Side-chain replacements in a nanobody against a RelE/StbE family toxin

The target is an addiction module toxin of the RelE/StbE family from Cruoricaptor ignavus: MAEIEIFWSEIAINQRKDIVKYWNKRNGNSNYSNRLNRLINKKLNTVKLHPKIGTLIENFDARMLHIENFGLVYQLKTNQVRILAFWDQRQDPEKLLEC

The starting nanobody, numbered sequentially along its chain, is: QVQLQESGGGLVQAGGSLRLSCAASGYTFSILVMGWYRQAPGKEREFVAAITIFGRPAYADSVKGRFTISRDNAKNTVYLQMNSLKPEDTAVYYCAAVGILENRKRYWGQGTQVTVSS

Predicted structure:
Amino acid sequence: MAEIEIFWSEIAINQRKDIVKYWNKRNGNSNYSNRLNRLINKKLNTVKLHPKIGTLIENFDARMLHIENFGLVYQLKTNQVRILAFWDQRQDPEKLLEC
Amino acid sequence: QVQLQESGGGLVQAGGSLRLSCAASGYTFSILVMGWYRQAPGKEREFVAAITIFGRPAYADSVKGRFTISRDNAKNTVYLQMNSLKPEDTAVYYCAAVGILENRKRYWGQGTQVTVSS
């Protein structure tokens, strides 16, 4: 029986870590980041059961879904869901371009 | 890797309008945030407008209400509609893009001249 595996790209891992670090520092505790991690895990379990629930990204072989105000981009492979990016959608586009 | 090509620049009288286009090619999956900068002679390049892949825009204060940024993801193209143009808008306009799937690399176009005469 084939199992769908979740694979996080190096870029997506670092994006997730930066978000957790930011909120832990901002709040002085890990309450929000712990809740966010639980929401991520719950959403990924849903993706394992329904891999095509994410919205197709035009001209890009990937799908996107939301976890609160965060976007998650993933690709479907034969027995794998590959997480390509995870970012805060509220971040100012001007600031994103400065990076 | 990513190539950005601007078009739509030219000469226009004050009060007029122009629409700039910027087409992205090379790495379509790498272009998630796009925008426009401009540089007038003797001045530093300055931010004009940006838009996320979901269409959330931002504008410099000097252009709010006159300029509108939009994107067509099917064509990998971003647009800048410039209305009520002023001589102060005269500059070379550069398209910029940052890929969210890459390690924060910013790409630039070659620039297109916009000249607003009084």
């Amino acid at each position: 029986m084939a199992e769908i595996e979740i694979f996080w790209s190096e870029i997506a891992i670092n994006q997730r870590k930066d978000i957790v670090k930011y909120w832990n520092k901002r709040n002085g505790n890990s309450n929000y980041s712990n809740r966010l991690n639980r929401l991520i895990n719950k959403k990924l379990n849903t993706v394992k059961l329904h891999p095509k629930i994410g919205t197709l990204i035009e001209n890009f072989d990937a799908r996107m879904l939301h976890i609160e105000n965060f976007g998650l981009v993933y690709q479907l492979k034969t027995n794998q869901v590959r997480i390509l990016a995870f970012w805060d959608q509220r971040q100012d586009p001007e600031k994103l371009l400065e990076c | 890797q990513v190539q950005l090509q601007e078009s739509g620049g030219g000469l226009v009288q004050a009060g007029g309008s122009l629409r700039l286009s910027c087409a992205a090619s090379g790495y379509t999956f790498s272009i998630l945030v796009m925008g426009w900068y401009r540089q007038a002679p003797g001045k530093e390049r300055e931010f004009v407008a940006a838009i996320t892949i979901f269409g959330r825009p931002a504008y410099a204060d000097s252009v709010k209400g006159r300029f509108t940024i939009s994107r067509d993801n099917a064509k990998n193209t971003v647009y800048l509609q410039m209305n009520s143009l002023k001589p102060e808008d005269t500059a070379v306009y550069y398209c910029a893009a940052v890929g969210i799937l890459e390690n924060r690399k910013r790409y630039w176009g070659q620039g297109t001249q916009v000249t607003v005469s009084s």

All structures and outcomes here are computed predictions, not laboratory measurements.

The first variant changes the nanobody's glycine 35 to leucine. The glycine, in CDR1, only grazes the target's Leu97. Predicted binding is weaker, so the starting design remains the parent, the best design so far. The leucine does reach Leu97, but the nanobody's Val33 loses the target's Leu96 and its Ala50 loses Leu97. The added bulk probably displaces neighbors that already fit.

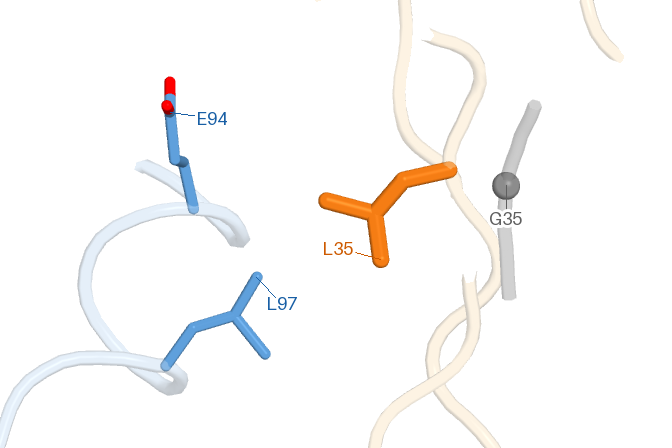
Glycine 35 to leucine near the target's Glu94 and Leu97, with the old side chain gray, the new one orange and target residues blue. Only one of the repeated predictions is pictured each time, with dashes for its possible hydrogen bonds; the description keeps to bonds found in a majority of the models.

Next come three CDR3 replacements: valine 98 to leucine, isoleucine 100 to phenylalanine and arginine 104 to phenylalanine. In the parent, the valine touches the target's Leu97, the isoleucine lies against its Ala85 and Trp87 with a backbone hydrogen bond to Gln15, and the arginine forms a salt bridge with its Asp18. The variant is a poorer predicted binder and is dropped. It cannot be placed reliably on the target, so crowding and the removal of the charge are only possible explanations.

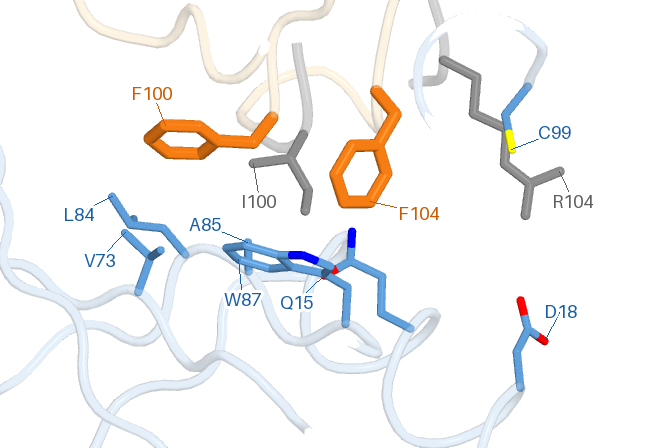
Isoleucine 100 and arginine 104 to phenylalanine, with the target's Gln15, Asp18, Ala85 and Trp87.

Another variant combines isoleucine 31 to leucine in CDR1, proline 57 to threonine in CDR2 and asparagine 103 to aspartate in CDR3. The isoleucine has no consistent partner, while the proline and asparagine brush the target's Pro93 and Ile11, respectively. Predicted binding is improved, and this variant becomes the parent. Leu31 settles against the target's Ile57 and Phe60, Asp103 meets Ile11 more fully, and Thr57 stays marginal. The nanobody's Tyr37 also gains the target's Leu97. The leucine's hydrophobic contacts are a plausible cause, though the three replacements share the credit.

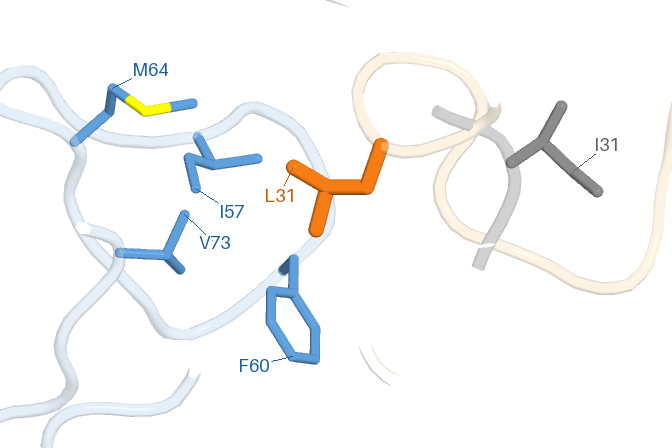
Isoleucine 31 to leucine by the target's Ile57 and Phe60, with the old binder laid onto the new pose.

On this parent, alanine 50 to methionine in CDR2 accompanies arginine 104 to lysine and arginine 106 to leucine in CDR3. The alanine touches the target's Pro93 and Leu97, and the arginines hydrogen-bond to its backbone at Cys99 and Leu97, respectively. Predicted binding is much weaker, and the parent stays. Both hydrogen bonds disappear, Met50 trades Leu97 for Leu96, and the nanobody's Val33 loses the target's Trp87, Leu96 and Leu97. New contacts form, but this rearrangement around the target's C-terminal helix apparently costs more than it returns.

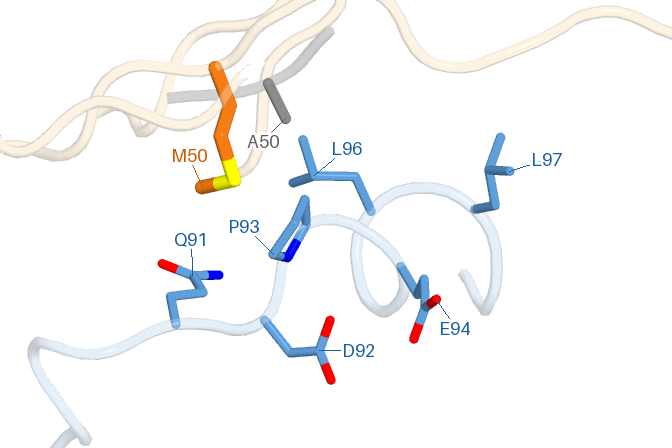
Alanine 50 to methionine, with the target's Pro93, Leu96 and Leu97.

Leucine 31 to valine shortens the side chain that rests on the target's Ile57 and Phe60. The variant is predicted to bind more weakly, so leucine is kept. Valine makes no lasting contact, and the nanobody's Thr28 also loses Phe60. Like the original isoleucine, valine branches next to the backbone, a shape that seems to reach this patch poorly.

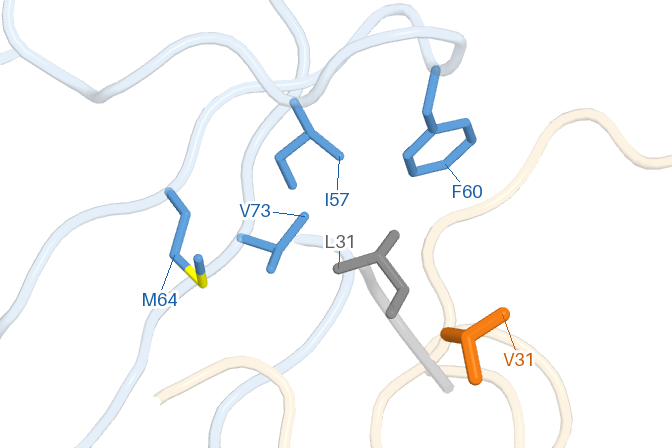
Leucine 31 to valine, with the target's Ile57 and Phe60.

Phenylalanine 54 to tyrosine adds a hydroxyl to a CDR2 ring that contacts the target's Met64, His66, Trp87 and Gln89. Predicted binding is essentially unchanged, and the parent is retained. Tyrosine keeps the same partners, and its hydroxyl appears to be tolerated without adding anything useful.

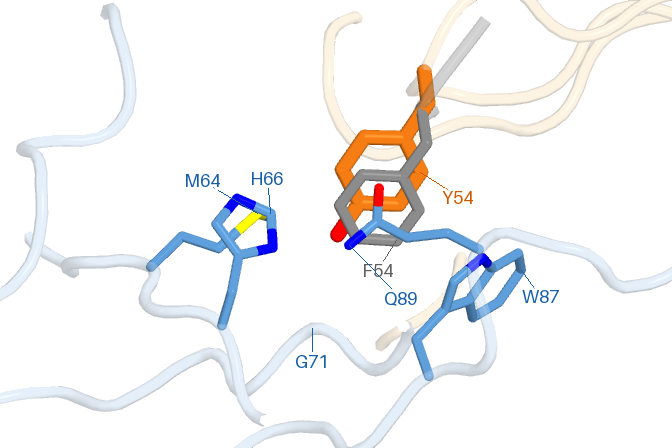
Phenylalanine 54 to tyrosine, with the target's Met64, His66, Trp87 and Gln89.

In CDR3, leucine 101 to aspartate alters a residue lying against the target's Phe60 and Leu84. Predicted binding is sharply reduced, and the replacement is discarded. Aspartate keeps Leu84 but loses Phe60, and the nanobody's Leu31 slips off the target's Ile57. A carboxylate probably gives up favorable contact with water here and gains little from these nonpolar neighbors.

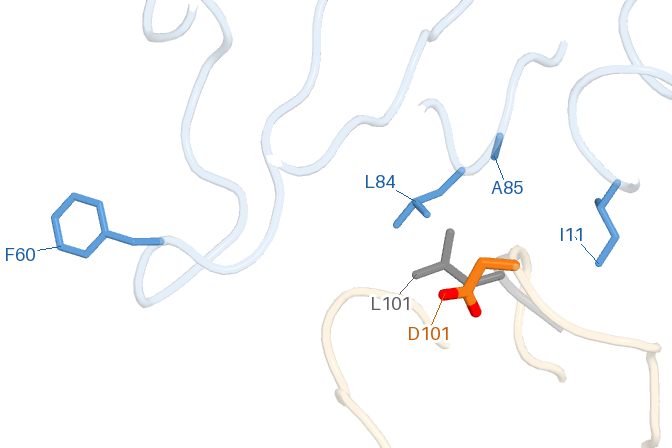
Leucine 101 to aspartate, with the target's Phe60 and Leu84.

Threonine 28 to proline changes a CDR1 residue that also touches the target's Phe60. The variant is predicted to bind much more tightly and becomes the parent. Proline has the same partner, so the contacts alone do not explain the gain. Its ring may hold the loop in a suitable shape, or offer the aromatic side chain a better nonpolar surface.

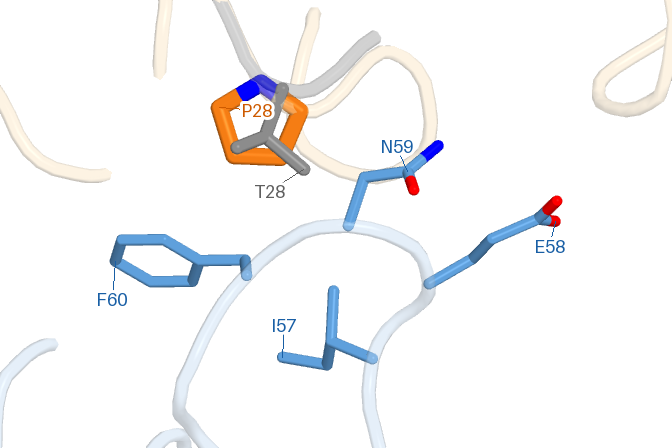
Threonine 28 to proline, beside the target's Ile57, Glu58, Asn59 and Phe60.

The next variant joins leucine 31 to isoleucine, alanine 50 to tryptophan and arginine 104 to tryptophan. In the current parent, the leucine contacts the target's Ile57, Phe60 and Val73, the alanine its Pro93 and Leu97, and the arginine only skims its Asp18 and Cys99. This is a far poorer predicted binder and is set aside. Ile31 keeps Ile57 and gains Met64 but loses Phe60 and Val73. Trp50 retains only Pro93, while Trp104 reaches the target's Trp87 and Leu96. The nanobody's Val33 again loses Leu96 and Leu97, suggesting that bulk disturbs this region, although no single replacement can be blamed.

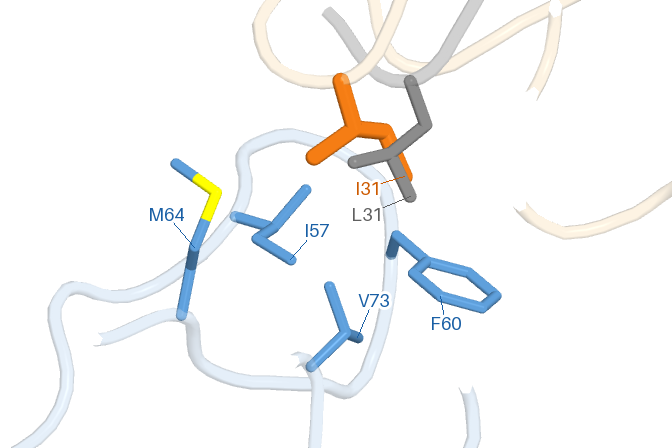
Leucine 31 to isoleucine, with the target's Ile57, Phe60, Met64 and Val73.

Leucine 101 to asparagine places an uncharged polar group where the leucine meets the target's Phe60 and Leu84. The replacement is computed to be strongly unfavorable, and leucine stays. Like aspartate, asparagine holds only Leu84. Charge therefore seems not to be the whole problem, and the site probably needs a hydrophobic side chain.

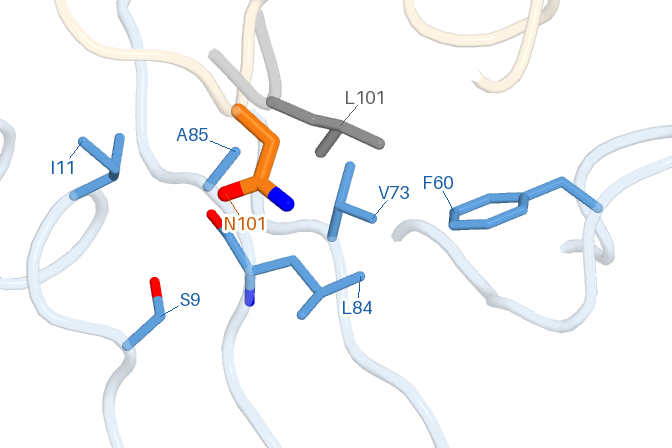
Leucine 101 to asparagine, with the target's Phe60 and Leu84.

Glutamate 102 to methionine changes a CDR3 residue in light contact with the target's Ile11. Predicted binding is reduced, so glutamate remains. Methionine touches Ile11 just as lightly, and the contacts offer no explanation. A largely exposed position may simply suit a charged residue better.

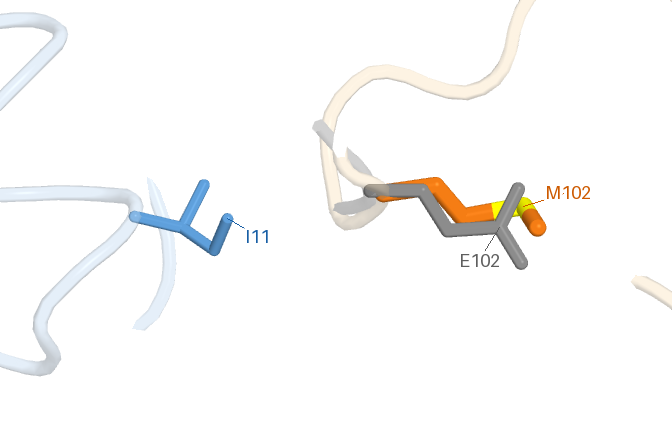
Glutamate 102 to methionine, near the target's Ile11.

In CDR2, arginine 56 to tryptophan replaces a side chain lying along the target's Arg90 and Pro93. The variant is predicted to bind more weakly and is not kept. Tryptophan retains Arg90 but exchanges Pro93 for Gln89. The rigid ring may follow this target loop less well than the flexible arginine does.

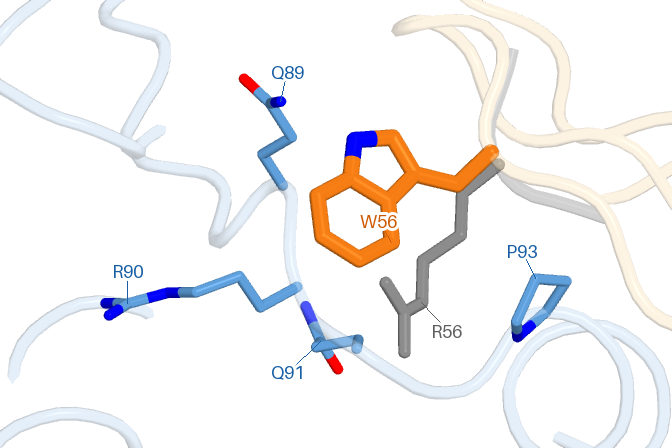
Arginine 56 to tryptophan, with the target's Gln89, Arg90 and Pro93.

Threonine 52 to serine removes a methyl group from another CDR2 residue touching the target's Pro93. Predicted binding is about the same, and the parent stands. Serine makes only faint contact, but the nanobody's Val33 picks up Pro93 and its Arg56 hydrogen-bonds to the backbone of the target's Arg90, which may compensate.

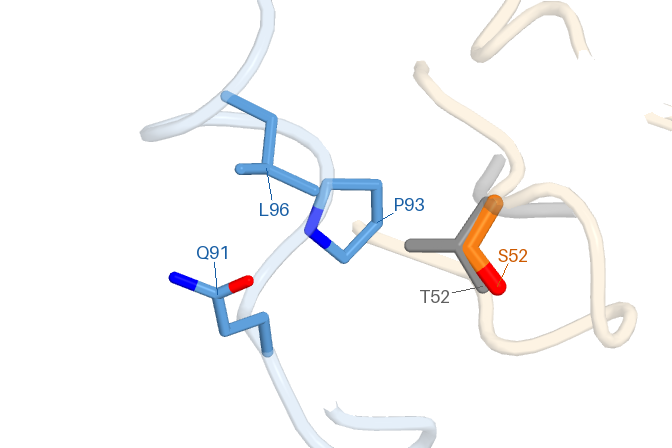
Threonine 52 to serine, with the target's Gln91, Pro93 and Leu96.

Leucine 31 to lysine, alanine 58 to asparagine and leucine 101 to arginine are then made together. Between them the leucines cover the target's Ile57, Phe60, Val73 and Leu84, and the CDR2 alanine touches its Pro93. Predicted binding is far weaker, and the parent is kept. No dependable arrangement of the complex emerges. Positive charges on a hydrophobic patch are a likely cause, but the individual effects cannot be separated.

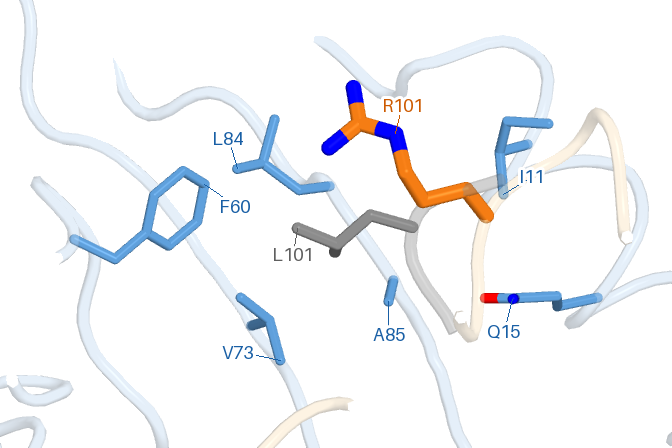
Leucine 101 to arginine near the target's Phe60 and Leu84, with the variant laid onto the earlier design's pose.

Phenylalanine 54 to proline removes the aromatic ring that spans the target's Met64, His66, Trp87 and Gln89. Predicted binding is little changed, and phenylalanine stays. Proline keeps only Gln89, so the contacts do not account for the result. The ring may contribute less than its broad footprint suggests.

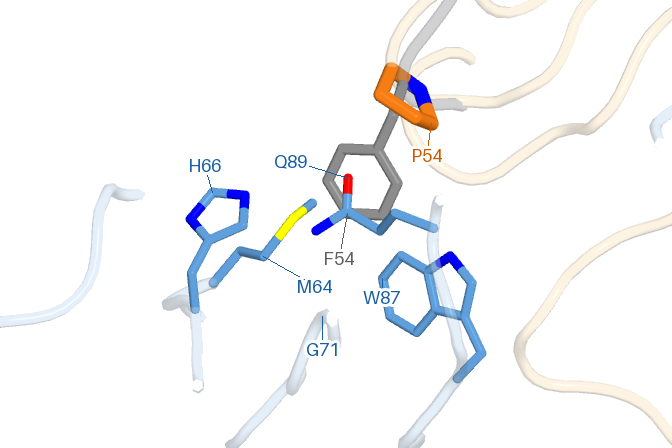
Phenylalanine 54 to proline, with the target's Met64, His66, Trp87 and Gln89.

Leucine 31 to phenylalanine enlarges the side chain facing the target's Ile57, Phe60 and Val73. The replacement is computed to be highly unfavorable and is dropped. Phenylalanine has the same partners, which leaves the loss unexplained by contacts. Together with the valine result, it suggests that shape matters here as well as hydrophobicity.

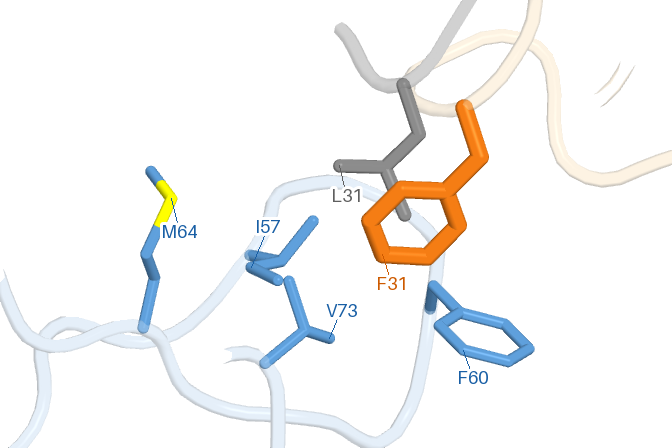
Leucine 31 to phenylalanine, with the target's Ile57, Phe60 and Val73.

The best design overall carries threonine 28 to proline, isoleucine 31 to leucine, proline 57 to threonine and asparagine 103 to aspartate. It is a far better predicted binder than the starting nanobody, with a confidently modelled interface: QVQLQESGGGLVQAGGSLRLSCAASGYPFSLLVMGWYRQAPGKEREFVAAITIFGRTAYADSVKGRFTISRDNAKNTVYLQMNSLKPEDTAVYYCAAVGILEDRKRYWGQGTQVTVSS

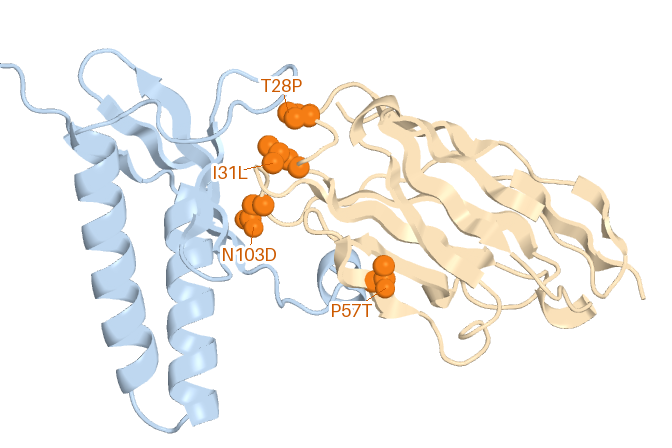
The final complex, with the target pale blue, the binder pale orange and side chains that differ from the start as orange spheres.

The predictions favor a binder that covers the target's hydrophobic patch of Ile57, Phe60, Val73 and Leu84 with well-fitted nonpolar side chains: proline at nanobody position 28 and leucine at 31 and 101. They disfavor valine or phenylalanine at 31 and polar residues at 101.

Around the target's Pro93, Leu96 and Leu97, the predictions favor keeping the nanobody's compact Gly35 and Ala50 alongside Val33 and Val98, since every variant adding bulk at 35, 50 or 98 has weaker predicted binding, though only 35 is tested alone. The best design also keeps Ile100 against the target's Ala85 and Trp87, and Arg106 hydrogen-bonded to its Leu97 backbone. Positions 52 and 54 tolerate the replacements tried, while the charged Arg56 and Glu102 are preferred to tryptophan and methionine. Extra hydrophobic bulk is best avoided where the existing side chains already fit.